Client: Which surface of the target does this minibinder cover?

Consultant: It covers an aromatic-rich loop and the neighbouring helices of a Fic/DOC family protein from Mesorhizobium, a patch with charged residues at its rim. Every structure and effect here is predicted, and nothing rests on binding measurements.

Client: The target sequence is: MLSRHDRPQEQSWNSRPGCLVRVRDHDGSRPHGERTSPGKLDKAHYYALHRHFFQDVYDWAGKPRTIRIGKGGNWFCYPAFIEGELNRLFGDLRKKKHLVGLPLDGFAREAAHFIAEVNAIHPFREGNGRTQLAFLRLLCLNAGWRFDASVLERERVISAMIASFDGMPEALTELVRDIASPKP

The 94-residue starting binder, our first reference, is: MKELEKKLDEAEEKFLKRLEKLGLAKKDSFSKELKIFGGKPKSPFDVQRAVQKQKKKILNDDSLSDEEKLKKFEELLDKAFEELEKMVKERKNQ

Backbone model:
Amino acid sequence: MLSRHDRPQEQSWNSRPGCLVRVRDHDGSRPHGERTSPGKLDKAHYYALHRHFFQDVYDWAGKPRTIRIGKGGNWFCYPAFIEGELNRLFGDLRKKKHLVGLPLDGFAREAAHFIAEVNAIHPFREGNGRTQLAFLRLLCLNAGWRFDASVLERERVISAMIASFDGMPEALTELVRDIASPKP
Amino acid sequence: MKELEKKLDEAEEKFLKRLEKLGLAKKDSFSKELKIFGGKPKSPFDVQRAVQKQKKKILNDDSLSDEEKLKKFEELLDKAFEELEKMVKERKNQ
């Protein structure tokens, strides 16, 4: 008999409502980033976002999982590889100056790539989507872009993430473009 | 198809247990460049993704029986283990 902590846990991208951020733009008020945990946009900051959202819900909040999880027989990053992959991913982000100074198309492509990579890693048992969107918001605002939450429809986000996981990044790139520079 | 998927899962579990003995459960960076299946894998996760891609090709090959699919997948996992073993040994020599 397998114990519960030894079992692979399958996670559906469409099963968690936490992919939507309940933050409204505030006309003339302080930017949303001033109301969240400030940080260096590094791995420690990413873990701190998860801890911030889930510390009262899960005793493992802010800690990478130790169990294997996946969807439809495709596994996310094996637990043994998570820390090394996050170190590489956030190291690359730092080398790219956290995407500051890129034109919109470049920002959208690079931010979508980052989100797709962190989604493929899937560091937590739960709450990956909410943490991803919260971090994307910080990337946008730090680089001088907007964050238009009104284009974040559950089905659009899920569809774009699935397509990116399958190697088709265009829908996620376009979603990030729309988020960062909303059309009038 | 579910019977084959169960056997593939069992093979992967054995592979993961071998990785635990190798020490890949530690949280160190694996930044050395490696080639596997003609690609340029740069990390253990690149090896994992390459294995998953080849697994899909094996499963979709209608010329193979379930036994042949399982055997090819086990061979694929052995090759992946060898590449990951090289990564660990190269790190220890630093």
């Amino acid at each position: 008999m397998l114990s519960r902590h030894d079992r692979p846990q399958e996670q559906s991208w469409n099963s968690r409502p936490g992919c939507l951020v309940r933050v409204r733009d505030h006309d003339g008020s302080r930017p949303h980033g001033e109301r969240t945990s400030p940080g260096k946009l590094d791995k420690a900051h990413y873990y701190a976002l998860h801890r911030h959202f889930f510390q009262d819900v899960y005793d493992w909040a802010g800690k990478p999982r130790t169990i294997r999880i996946g969807k439809g027989g495709n596994w996310f990053c094996y637990p043994a590889f998570i820390e090394g992959e996050l170190n590489r991913l956030f190291g690359d982000l730092r080398k790219k100056k956290h995407l500051v100074g890129l034109p919109l198309d470049g920002f959208a492509r690079e931010a979508a790539h980052f989100i797709a990579e962190v989604n493929a890693i899937h560091p937590f048992r739960e709450g990956n989507g909410r943490t991803q969107l919260a971090f994307l918001r910080l990337l946008c605002l730090n680089a001088g872009w907007r964050f238009d939450a009104s284009v974040l429809e559950r089905e659009r986000v899920i569809s774009a993430m699935i397509a990116s996981f399958d190697g088709m990044p265009e829908a996620l790139t376009e979603l990030v473009r729309d988020i960062a520079s909303p059309k009038p | 198809m579910k019977e084959l998927e169960k056997k593939l899962d069992e093979a992967e579990e054995k592979f993961l247990k071998r990785l635990e003995k190798l020490g890949l459960a530690k949280k160190d960076s694996f930044s050395k460049e490696l080639k596997i299946f003609g690609g340029k894998p740069k990390s253990p996760f690149d090896v994992q993704r390459a294995v998953q891609k080849q697994k899909k090709k094996i499963l979709n090959d209608d010329s193979l029986s379930d036994e042949e699919k399982l055997k090819k997948f086990e061979e694929l996992l052995d090759k992946a283990f060898e590449e990951l073993e090289k990564m660990v040994k190269e790190r220890k020599n630093q």

What happens when binder helix 2 takes Q48I, R49E and K56I?

Consultant: The mutant underperforms in silico. Binder Q48 hydrogen-bonds to the backbone of target W75, F76 and Y78, R49 forms a salt bridge with target E117, and K56 grazes target N74. The mutant cannot be placed reliably. Isoleucine cannot make those side-chain hydrogen bonds and glutamate may repel E117, but no change is isolated.

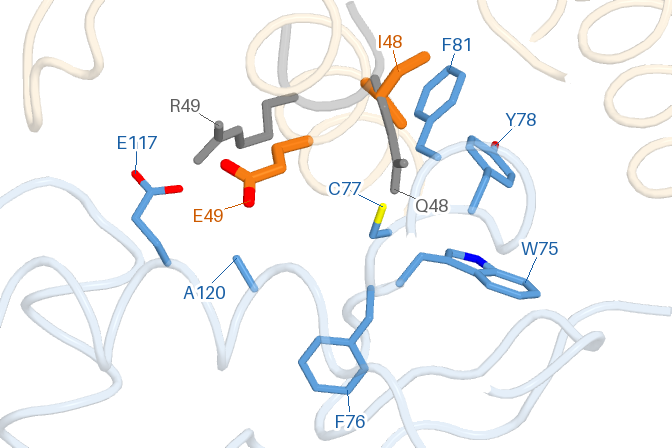
Q48I and R49E near target W75, F76, Y78 and E117, with old side chains gray, new ones orange and target residues blue. Throughout, dashed lines are the polar contacts of just the one model drawn; the description keeps to bonds found in a majority of the models.

Client: And R49K alone?

Consultant: It is predicted to be neutral, so the reference stays. Arginine pairs with target E117 but lies near the positive target R88, while lysine holds no lasting contact. Losing both an attraction and a repulsion may even out.

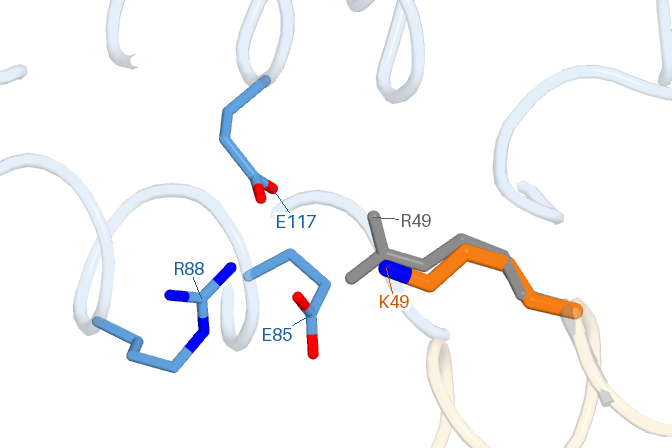
R49K with target E85, R88 and E117.

Client: What about K55M, further along that helix?

Consultant: This mutant outperforms the reference in silico and replaces it. Lysine only brushes target G73, whereas methionine rests against target M1, and binder K56 gains a hydrogen bond to target N74. The added nonpolar contact plausibly helps.

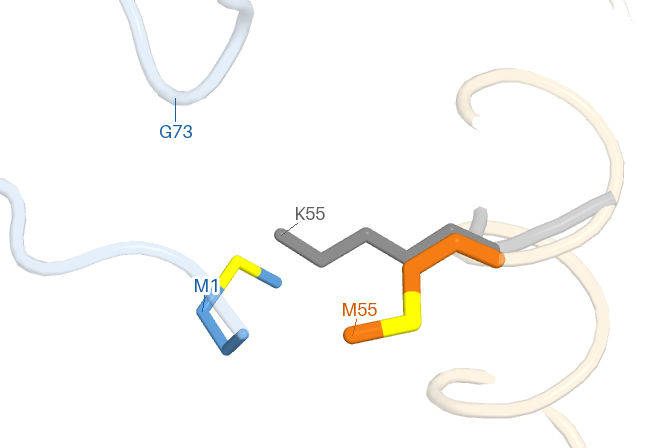
K55M with target M1 and G73.

Client: How do D28E, F45Q and L59Y fare together?

Consultant: They are predicted to be strongly deleterious. Binder F45 nestles against target C77, E85, A120 and I121, while D28 and L59 make little or no contact. No dependable binding arrangement emerges. Removing the ring from a largely nonpolar site is the likeliest cause, though the other changes may contribute.

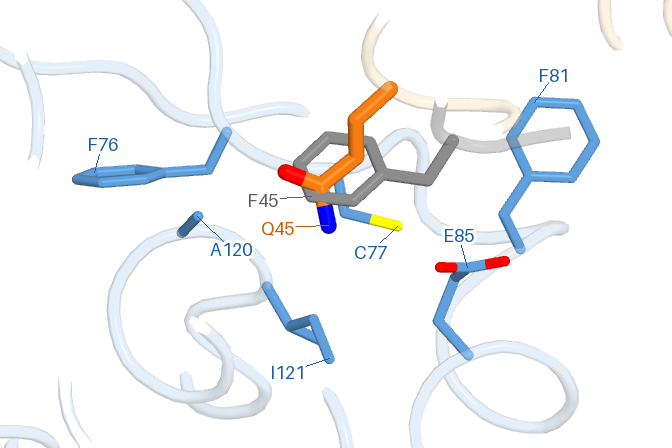
F45Q with target C77, E85, A120 and I121.

Client: What does S31K do in the binder's loop?

Consultant: It underperforms in silico. Serine has no stable contact with the target, yet the mutant's placement becomes uncertain. The contacts do not explain this.

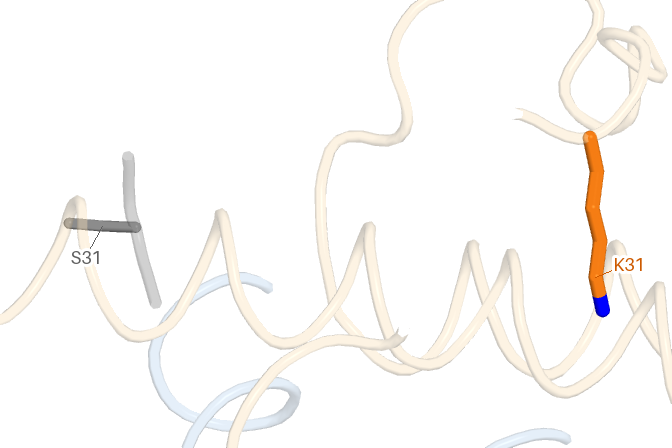
S31K overlaid on the reference pose, with no target residue near enough to draw.

Client: Suppose the changes are L8A, F45W and L59D?

Consultant: That mutant underperforms badly in silico. In the reference, binder L8 touches target M1, F45 fills the site by target A120 and I121, and L59 has no regular target partner. The mutant yields no trustworthy complex. Tryptophan may be too bulky, but its effect cannot be separated from the others.

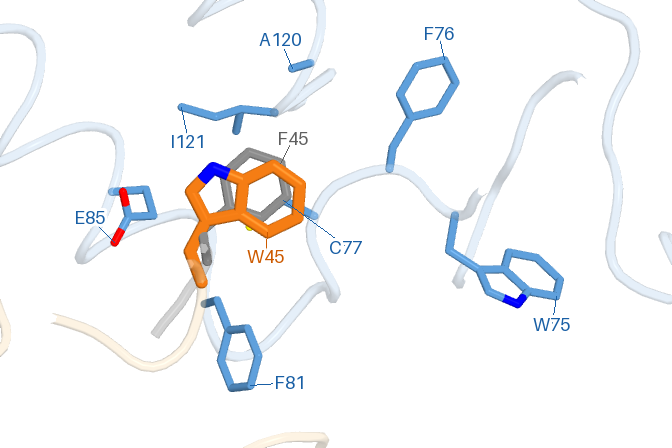
F45W with target C77, F81, A120 and I121.

Client: And E13A, L16R and L84F?

Consultant: The combination is predicted to be deleterious. E13A removes a salt bridge to target R68. Binder L16 lies against target R68 and Y78; its replacement reaches target D6 but brings positive charge near R68, which is probably unfavorable. Binder position 84 still touches target F81. The binder shifts, its E12 loses hydrogen bonds to target W75 and Y78, and its L19 leaves F81.

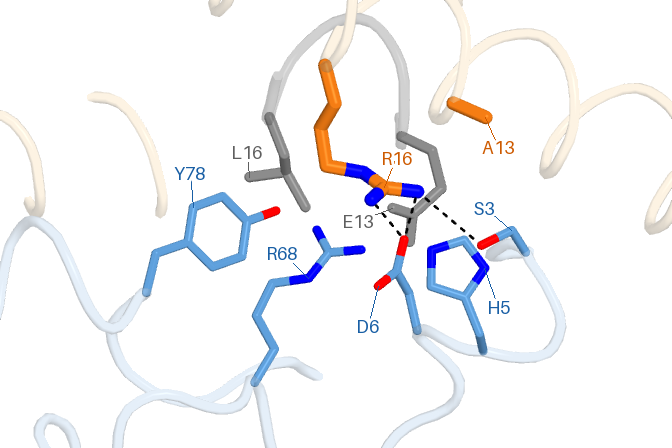
L16R and E13A with target D6, R68 and Y78.

Client: What comes of K27M, S29E and P44A?

Consultant: This mutant outperforms the reference by a wide margin in silico, and all three changes carry forward. Binder position 27 has no lasting contact either way, position 29 lets go of target N87, and A44 touches target F81 as proline does.

The binder also resettles. Its D9 now hydrogen-bonds to target W75, its E12 gives up bonds to target W75 and Y78, and its L16 trades target R68 for F81. Replacing the rigid proline at the start of helix 2 may permit this fit, but the credit belongs to the set.

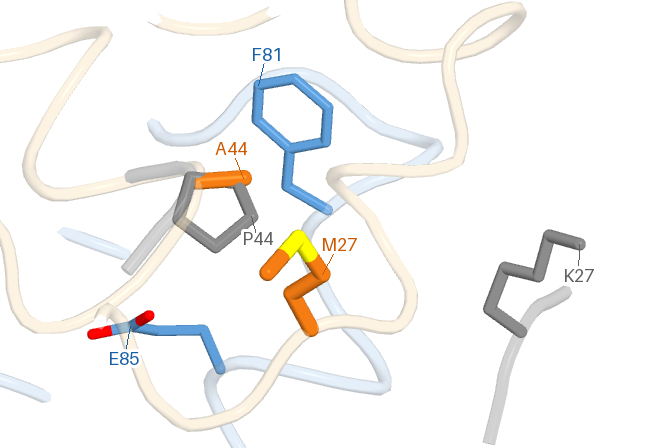
P44A and K27M with target F81 and E85.

Client: What about reversing a loop charge with D28K?

Consultant: The change is predicted to be neutral and is not kept. Neither side chain engages the target steadily, so charge here seems to matter little.

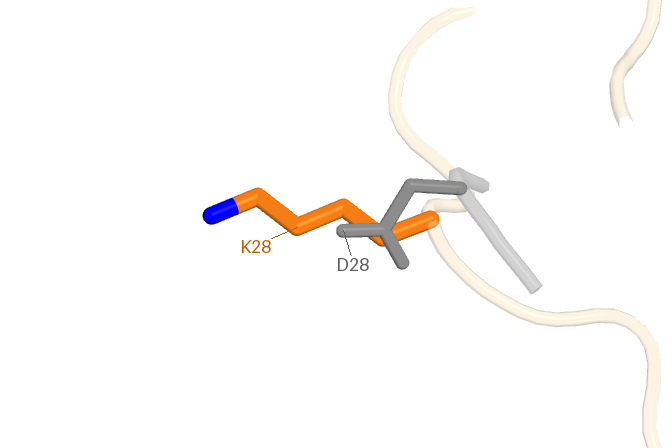
D28K, with no target residue within drawing range.

Client: And Q48K by itself?

Consultant: It is predicted to be highly deleterious. Binder Q48 hydrogen-bonds to the backbone of target F76 and Y78 and leans on target C77; with lysine, the binder finds no convincing position. An amide can both donate and accept hydrogen bonds, whereas lysine only donates and adds a charge, which probably suits this backbone poorly.

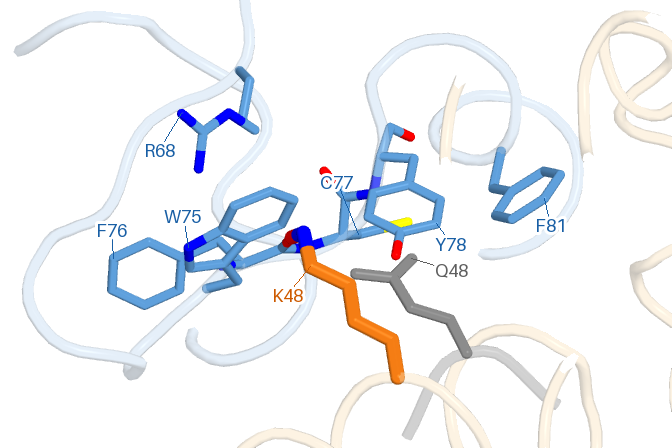
Q48K with target F76, C77 and Y78.

Client: How about L16M, K17F and Q48D?

Consultant: In silico, the mutant underperforms severely. In the reference, binder L16 contacts target Y78 and F81, K17 skims Y78, and Q48 holds the target loop's backbone. The new contacts are too uncertain to read. Aspartate is shorter than glutamine and lacks its donor, a plausible cause, although the helix 1 changes may share the blame.

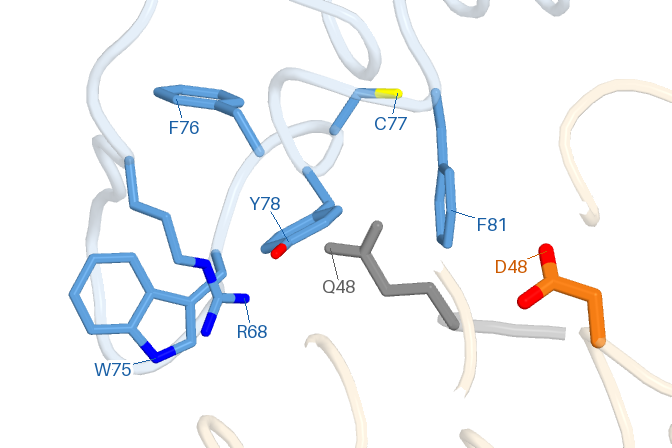
Q48D overlaid on the reference pose, with target F76, C77 and Y78.

Client: What does G39F do?

Consultant: It is predicted to be beneficial, and this mutant becomes the reference. Neither residue at this loop position makes a lasting target contact. Elsewhere, binder E5 gains a salt bridge to target R4 and a hydrogen bond to target H5, and binder D9 settles against R4. The effect appears indirect, perhaps through a less flexible loop.

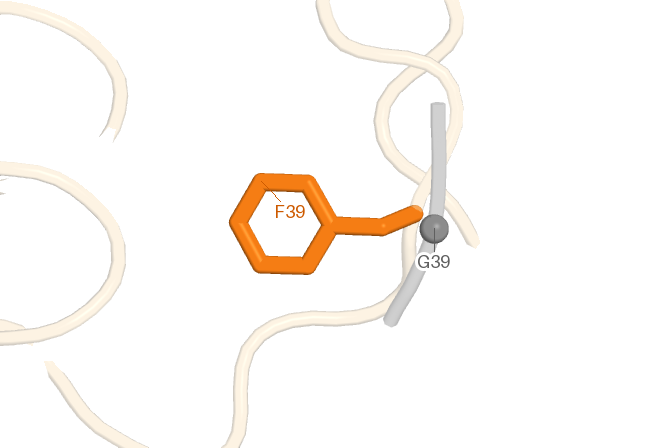
G39F, with no target residue close enough to show.

Client: And F45N alone?

Consultant: The mutant underperforms in silico. Asparagine keeps contact with target C77 and E85 but no longer reaches A120 and I121, suggesting that the ring's nonpolar reach matters. Binder Q52 gains a hydrogen bond to the backbone of target W75, but binder E20 loses its bond to target Y78, and binder R49 its salt bridge to target E85.

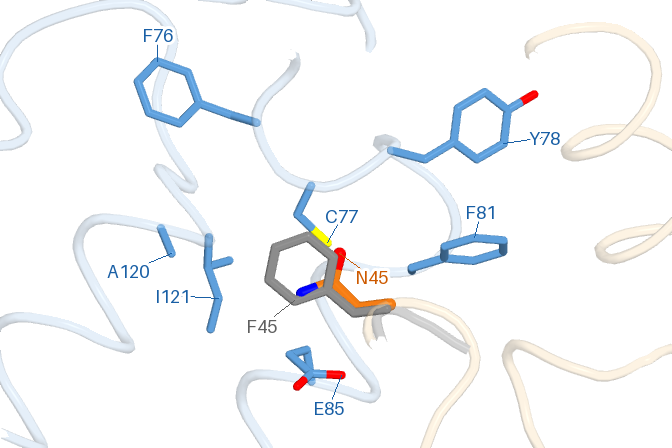
F45N with target C77, E85, A120 and I121.

Client: What happens with D9E, F45Y and Q48H?

Consultant: Together they are predicted to be strongly deleterious. Binder E9 keeps the salt bridge to target R4 but loses target W75. Y45 retains the ring's contacts and adds a hydrogen bond to the backbone of target A120. H48 bonds to target R68 and the Y78 backbone but loses target F76.

Elsewhere, binder E13 and Q52 gain interactions with target R68 and W75, respectively, while binder E5 loses target R4 and H5, and binder R49 loses target E85. The losses apparently outweigh the gains, with no single change identifiable as the cause.

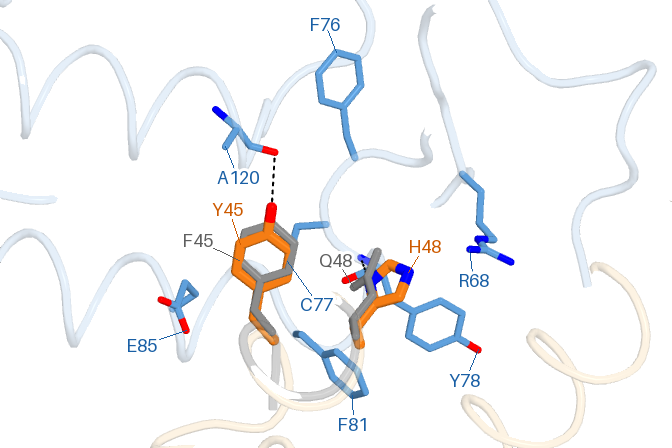
Q48H and F45Y with target R68, F76, Y78 and A120.

Client: And Q48F?

Consultant: It underperforms the reference in silico. The ring spreads across target W75 through Y78 and onto F81, but cannot make glutamine's backbone hydrogen bonds. Binder E13 and Q52 again pick up target R68 and W75, while binder D9 and R49 lose their salt bridges to target R4 and E85. Extra packing does not seem to repay the lost polar bonds.

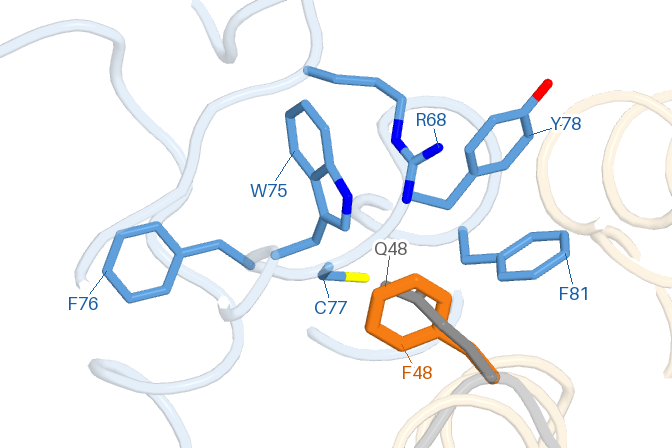
Q48F with target W75, F76, C77, Y78 and F81.

Client: Which design is best overall?

Consultant: The one carrying K27M, S29E, G39F, P44A and K55M, which far outperforms the start in silico and has a confidently predicted interface. Its sequence is: MKELEKKLDEAEEKFLKRLEKLGLAKMDEFSKELKIFGFKPKSAFDVQRAVQKQMKKILNDDSLSDEEKLKKFEELLDKAFEELEKMVKERKNQ

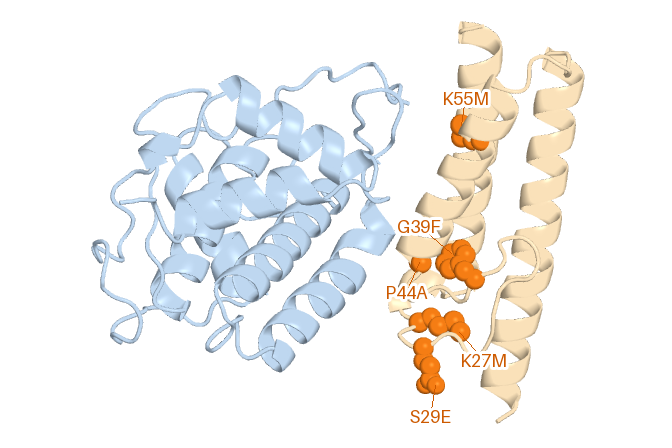
The final complex, with the target pale blue, the binder pale orange and side chains that differ from the start as orange spheres.

Client: So what does this target want from a binder?

Consultant: The predictions favor glutamine at binder position 48, bonding to the backbone of target F76 and Y78, and phenylalanine at 45, reaching target C77, A120 and I121. Around them, nonpolar binder L16, L19 and A44 cover target F81. Acidic binder E5 and D9 meet target R4, and binder E12 meets target R68, though no single change tests these roles. Binder position 49 accepts arginine or lysine, and the predictions also favor methionine at 55 and phenylalanine at 39, although neither holds a steady target contact in the final model.

They argue against a small polar residue at 45 and, less certainly, against a larger ring there or a positive charge at 16, near target R68. Above all, they disfavor trading the amide at 48 for charge or hydrophobic bulk, even when the replacement touches more of the target.